# Changes to a minibinder against an Acidobacteriota phosphatase-domain protein

The target was the tyrosine specific protein phosphatases domain-containing protein from Acidobacteriota bacterium.

Target sequence: MHAIARSLKRAVKGRDRVDTHMGEPEIKIEVASRPEAADILSSPTRCAEVTCLVSIGDLHDQLPAGYDNVPRKLRLLVADVMTEEGATQEDVQQIIRLAESLRLNTGKVLIHCEAGVSRSPAAALIMYACWLGPGHEREAMARVLMQRPVAVPNRRMVALADRLLALRGRLLEVLG

Starting binder sequence: QIERRLYEFLKAYMRLLRQLRRTARRMREARRRGRHHHHHRHRHYRRRIEDIMHYLRALAARMRRMLRQ

Predicted complex (target, then binder):
């Protein structure tokens, strides 16, 4: 059993090296609620570790206190009038582009939404999926849950990412 | 360790309950304003409430599983 698993891992790694080349970046992900993000952003020591802030909310949600303390930001608005179906393809595309741009960075990506349960864990899952590459969707989900046990990733965001990354349903499947 | 994880789940749950209360209040306020598309807005807020309830149920189920271990 263990030897077979090691052999399969080795084969997949070889293919990933050919297909993706980059491997997993050193930058870390932290998923938070808005109040937790505010606590982090208001602490000079903790805020200094934040390379990039991904702030997710609707038109009625407040920005976290300390929002302006991080120069590199992505603010995603899920407008309630336009959101009968949830996130847009462009919202998810922005997350994917951000993940790719961060491959050589260090420090931390702080990703928050209001409760830190659905939208920000989905963004984290999408970023891990980008970095780990095809075939590692279950590992990506494990990373999210290890860091954020309360995570119930937003299915619409994940479905859009699955399509955009051509994962053929494999990313959606890890949500159960 | 389990106490810390349960505390994190309760915090997330309470935040969702607050969001639920705010959404219900906004639905009532939109109704009083008499906007042209108040039927459309009602369905919109109702769907958001249903989404929040879905997340609350999912958190509750995960907490129950955690407590069985």
């Amino acid at each position: 059993m263990h030897a077979i698993a090691r052999s399969l891992k080795r084969a997949v790694k070889g293919r990933d090296r050919v297909d993706t080349h980059m491997g997993e970046p050193e930058i870390k992900i932290e998923v938070a609620s808005r109040p937790e993000a505010a606590d982090i952003l208001s602490s000079p020591t903790r805020c200094a570790e934040v390379t990039c802030l991904v702030s997710i909310g609707d038109l009625h949600d407040q920005l976290p206190a300390g929002y302006d303390n991080v120069p590199r930001k992505l603010r995603l608005l899920v407008a309630d009038v336009m959101t009968e179906e949830g996130a847009t393809q462009e919202d998810v595309q922005q997350i994917i582009r951000l993940a790719e741009s961060l491959r050589l960075n260090t420090g931390k990506v702080l990703i928050h939404c209001e409760a830190g349960v659905s939208r920000s864990p989905a963004a984290a899952l999408i970023m891990y999926a980008c970095w780990l590459g095809p075939g590692h969707e279950r590992e990506a989900m494990a990373r999210v849950l290890m860091q954020r046990p309360v995570a119930v990733p937003n299915r619409r965001m994940v479905a859009l990412a699955d399509r955009l990354l051509a994962l053929r349903g494999r990313l959606l499947e890890v949500l159960g | 360790q389990i106490e810390r994880r349960l505390y994190e789940f309760l915090k997330a749950y309470m935040r969702l309950l607050r969001q639920l209360r705010r959404t219900a209040r906004r639905m009532r306020e939109a109704r009083r304003r008499g906007r042209h598309h108040h039927h459309h807005r009602h369905r919109h807020y109702r769907r958001r409430i249903e989404d929040i309830m879905h997340y609350l149920r999912a958190l509750a189920a995960r907490m129950r599983r955690m407590l069985r271990q």

All structures and shifts in binding were computed predictions, not measurements.

## R48A and Y55Q

On the binder's second helix, R48 formed salt bridges with target D58 and D80, and Y55 hydrogen-bonded to target S118. The variant's predicted affinity was far higher than the starting binder's. A48 rested against target V81, while Q55 hydrogen-bonded to target D80 and touched V117 and V152. Smaller side chains may have fitted these loops better, though neither change was tested alone. This variant became the parent sequence.

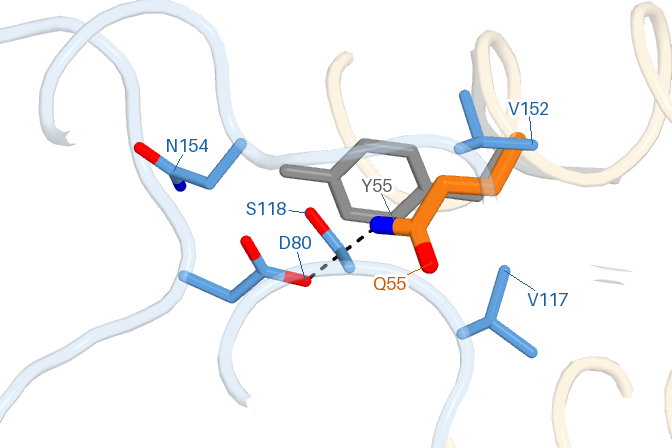
Y55Q beside target D80, V117, S118 and V152, with the old side chain gray, the new one orange and target residues blue. Dashes in these pictures mark polar contacts in a single prediction; the text goes by what most predictions agree on, which may be fewer bonds.

## H40K and Q55I

Binder H40, on the second helix, had no steady partner, while Q55 contacted target D80, V117 and V152. Predicted affinity fell relative to the parent sequence. K40 grazed target E85, and I55 kept only target V152. Isoleucine's side chain cannot hydrogen-bond, so losing the link to D80 was a likely cost.

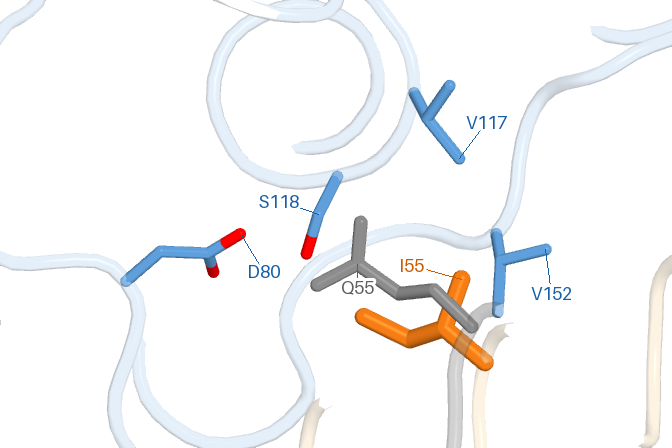
Q55I beside target D80, V117 and V152.

## R5F and R15K

On the binder's first helix, R5 lay against target P149, while R15 touched target S33 and A115 and paired with E36. Modelled binding seemed far weaker than for the parent sequence. F5 stayed on P149, but K15 bonded to target D80 and S118 in a shifted pose. Binder F9 left target P149 and binder A12 left target V150, nonpolar losses that may have outweighed the new bonds.

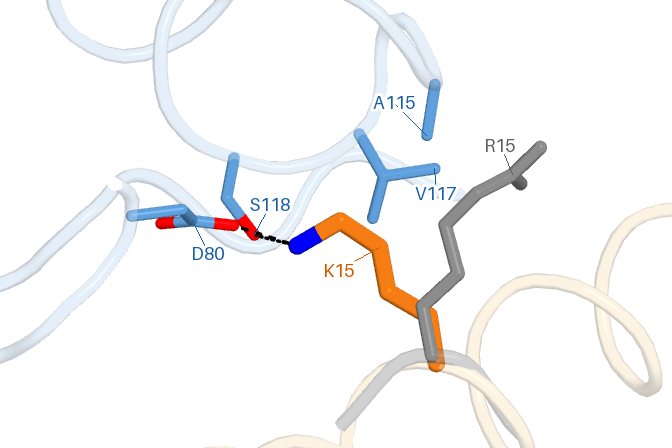
R15K near target D80, A115 and S118, with the old binder laid onto the new pose.

## R15A and A58V

Binder R15 reached target S33, E36 and A115, and A58 on the second helix touched target V152. Carrying these changes, the binder was predicted to attach more firmly. A15 kept A115 and V58 kept V152, while binder K11 paired with target E36 and binder H40 hydrogen-bonded to target E85. Valine may have covered V152 more fully while K11 replaced the lost salt bridge. This variant became the parent sequence.

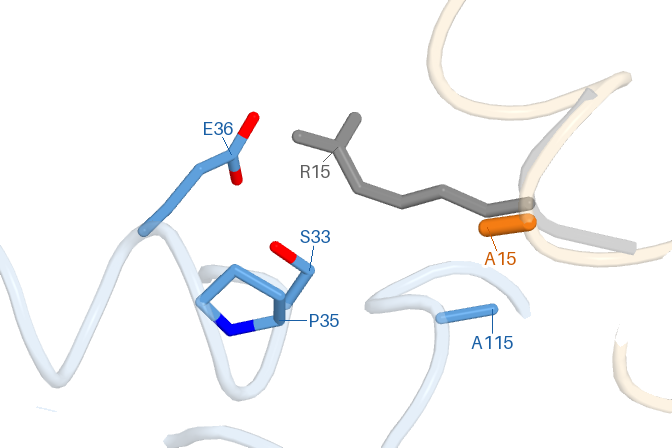
R15A beside target S33, E36 and A115.

## F9V and R62F

On the first helix, F9 covered target P149 and V150; on the second, R62 hydrogen-bonded to the backbone of target P149 and A151. Computed affinity was far lower than that of the parent sequence. The variant could not be placed reliably on the target, so its contacts were unknown. Losing the ring at position 9, the hydrogen-bond donors at 62, or both could have been responsible.

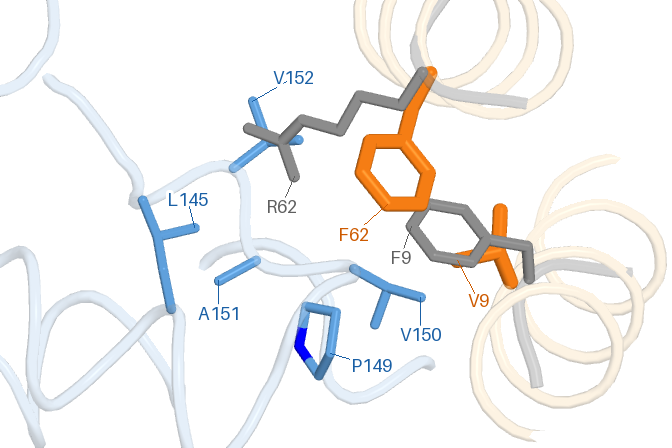
R62F and F9V near target P149, V150 and A151, with the variant laid onto the earlier design's pose.

## E8Q and H44L

E8 on the first helix brushed target V150, while H44 on the second touched target V81 and hydrogen-bonded to E85. Predicted affinity stayed about level, and the parent sequence was kept. Q8 skimmed target R148, P149 and V150. L44 still lay against V81 and E85, suggesting that packing mattered more there than the hydrogen bond.

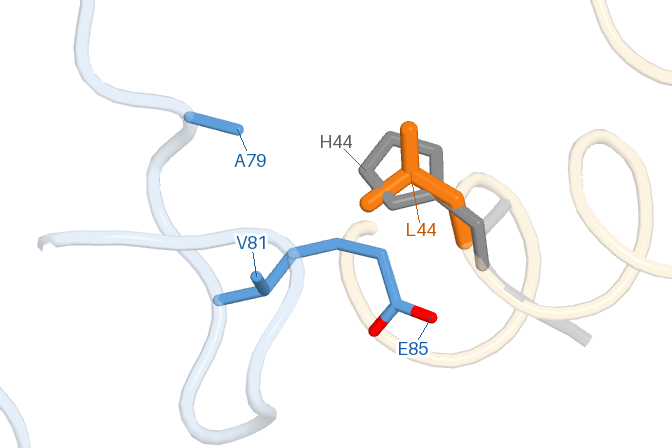
H44L beside target A79, V81 and E85.

## D51E and H54K

On the second helix, D51 hydrogen-bonded to the backbone of target M82, and H54 lightly touched target V152. Binding seemed weaker in the prediction than for the parent sequence. E51 touched M82 without the bond, K54 had no steady partner, and binder Q55 lost target V117. The cost could not be assigned to either change from this variant alone.

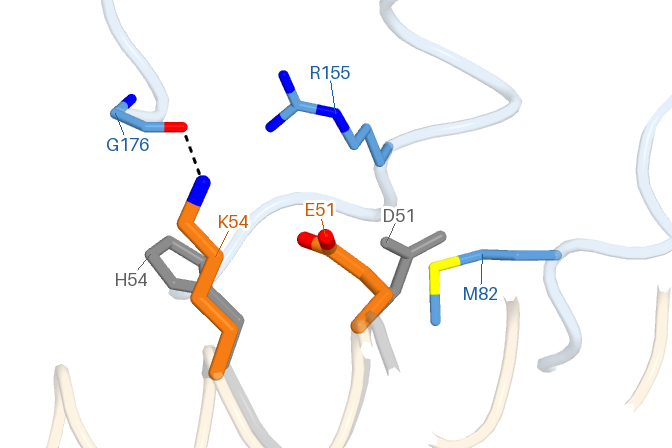
D51E and H54K with target M82, R155 and G176, the old binder laid onto the new pose.

## F9Y, R22I and R26P

Along the first helix, F9 covered target P149 and V150, R22 paired with target E114, and R26 paired with target D58 and touched H60. With these changes, the binder was expected to attach far less firmly. The pose shifted, Y9 kept only V150, and both salt bridges disappeared. Any of these losses could have contributed, and proline may also have distorted the helix.

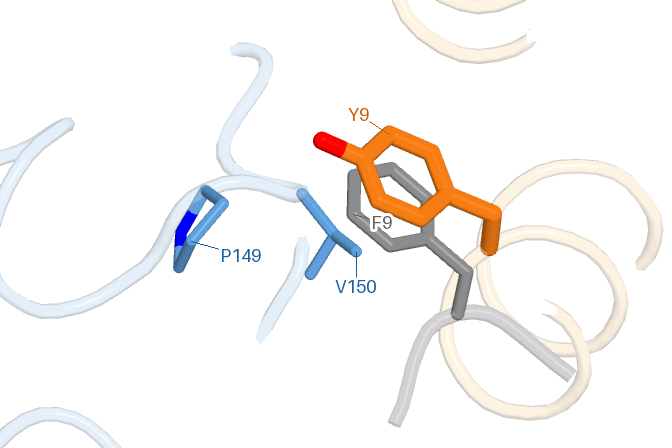
F9Y beside target P149 and V150.

## Q19K, H44D and R62H

Q19 on the first helix touched target E114, binder H44 met target V81 and E85, and binder R62 bonded to the target backbone. The variant's predicted affinity was far below that of the parent sequence. K19 sat near the similarly charged target R119, D44 only grazed target V81 and T83, and H62 made no steady contact. Binder H40 also lost E85. Charge repulsion and histidine's shorter reach were plausible causes.

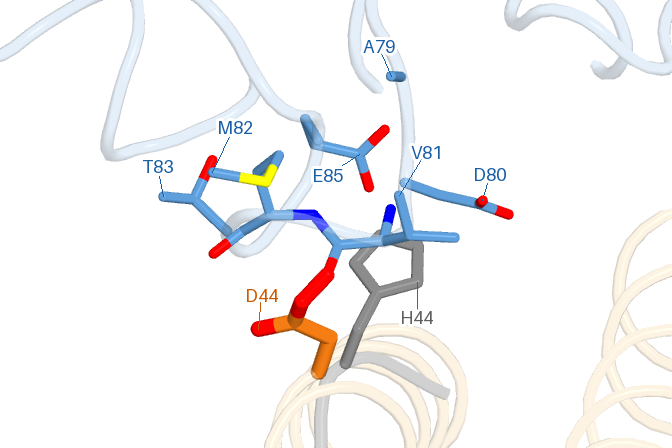
H44D beside target V81, T83 and E85.

## H44N and V58A

Binder H44 contacted target V81 and E85, and binder V58 rested on target V152. Computed affinity fell relative to the parent sequence. N44 scarcely reached V81, and both it and binder H40 lacked contact with E85, while A58 still touched V152. Reduced packing at either site could have explained the decline.

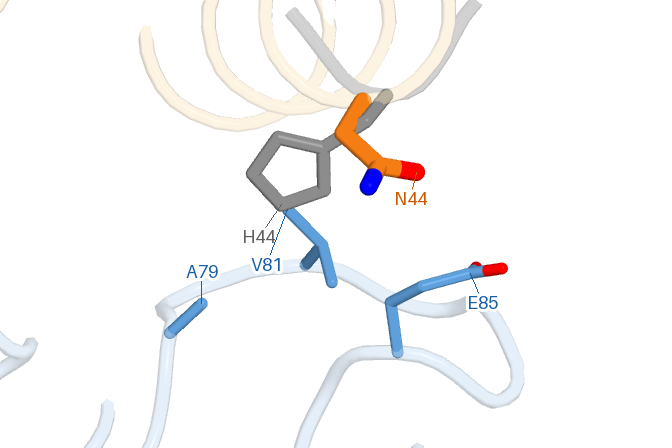
H44N beside target A79, V81 and E85.

## D51E and L59V

Binder D51 bonded to the backbone of target M82, and L59, further along the second helix, lay against target V150. Modelled binding seemed about level with the parent sequence, which was retained. E51 again touched M82 without the bond, and V59 only brushed V150. That bond thus appeared dispensable, hinting that H54K contributed to the earlier decline with D51E.

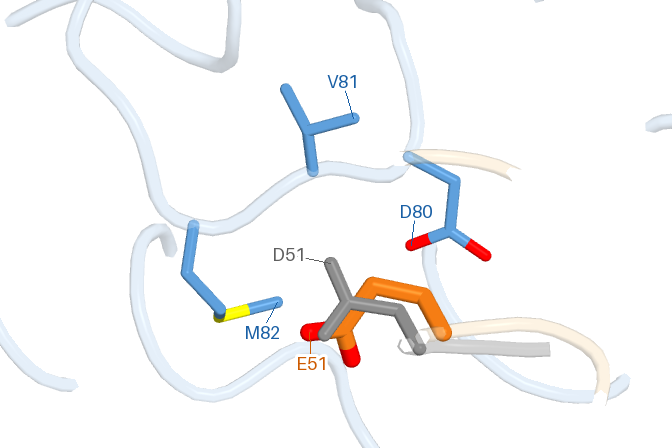
D51E beside target D80, V81 and M82.

## Q19E and R47N

Binder Q19 touched target E114, and R47 on the second helix touched target T83. Carrying both changes, the binder was predicted to attach about as firmly, so the parent sequence stood. Both contacts survived, which may explain the tolerance, although E19 brought negative charge near target D61 and E114.

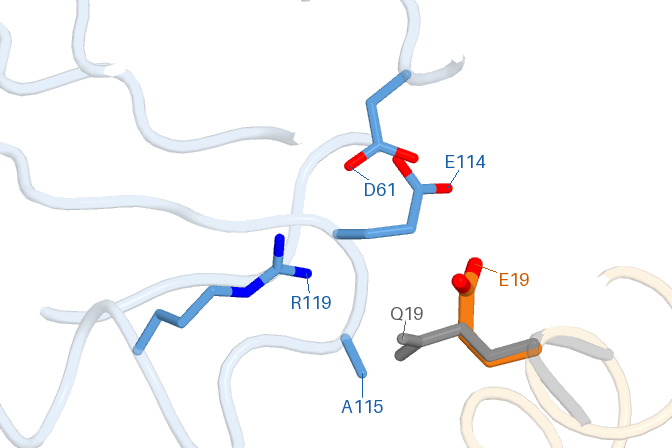
Q19E beside target D61, E114 and R119.

## E8A, Y45F and R62F

Binder E8 grazed target V150; on the second helix, Y45 grazed target H60 and R62 bonded to the backbone of target P149 and A151. Predicted affinity was far lower than for the parent sequence. A8 still brushed V150, but neither phenylalanine found a steady partner. Binder R26 lost target H60, and binder H40 lost target E85. The missing backbone bonds were a likely, though not isolated, cause.

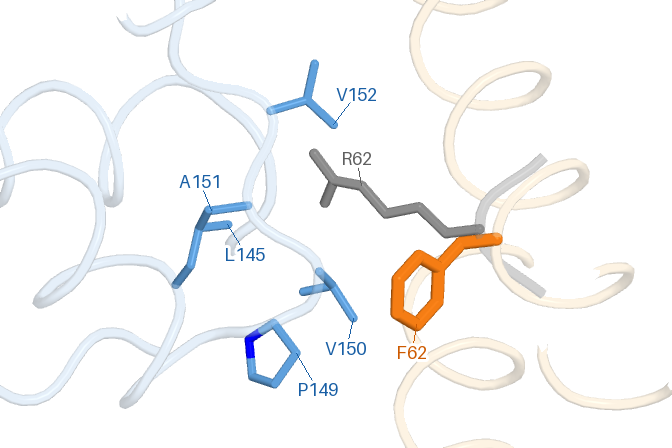
R62F beside target P149, V150 and A151.

## F9M and R62W

Binder F9 and R62 both engaged the target loop from P149 to A151. Computed affinity fell steeply relative to the parent sequence. M9 and W62 each touched only target V150, and binder H40 lost target E85. Nonpolar bulk apparently could not replace the original ring packing and backbone bonds.

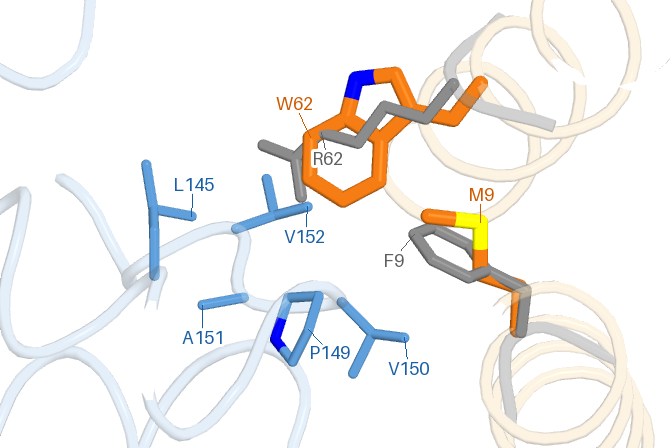
R62W and F9M beside target P149, V150 and A151.

## H40R, R47A and D51N

On the second helix, H40 hydrogen-bonded to target E85, R47 touched target T83, and D51 bonded to the backbone of target M82. Modelled binding seemed stronger than for the parent sequence. R40 formed a salt bridge with E85, A47 settled against target V81, and N51 hydrogen-bonded to both the backbone and side chain of target D80. A positive charge and a neutral amide probably suited this acidic loop, though their contributions were not separated. All three changes were kept.

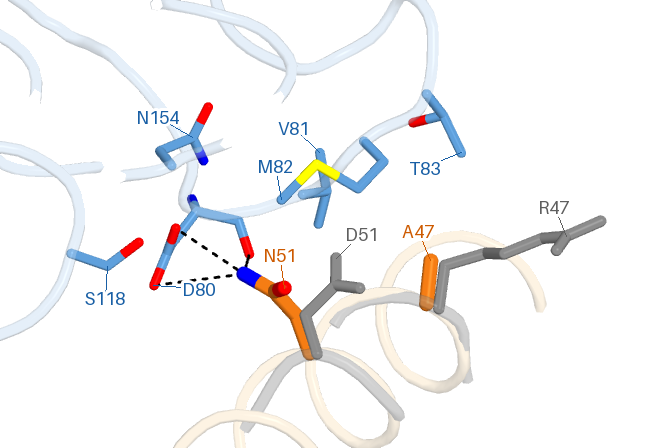
D51N and R47A beside target D80, V81, M82 and T83.

## What the predictions favored

The best design carried R15A, H40R, R47A, R48A, D51N, Y55Q and A58V. It was predicted to bind far more strongly than the starting binder, with a confidently modelled interface.

Final binder sequence: QIERRLYEFLKAYMALLRQLRRTARRMREARRRGRHHHHRRHRHYRAAIENIMHQLRVLAARMRRMLRQ

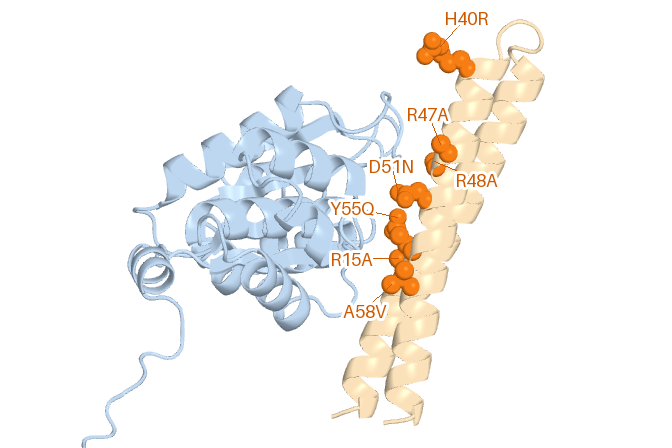
The final complex, with the target pale blue, the binder pale orange and side chains differing from the start as orange spheres.

Against the target loop from P149 to V152, the predictions favored nonpolar packing from binder F9, A12, V58 and L59, with R62 donating hydrogen bonds to the backbone. Every variant replacing F9 or R62 fared far worse, though always with other changes present.

Against the acidic target loop from D80 to E85, they favored neutral amides at binder positions 51 and 55, arginine at 40, and alanines at 47 and 48. Position 44 accepted histidine or leucine, both able to reach target V81 and E85.

On the first helix, the favored design had a small residue at 15, with K11 and R22 pairing with target E36 and E114, respectively. Judging from combined changes, the predictions argued against lysine at binder position 15, proline at 26, short polar side chains at 44, and isoleucine at 55.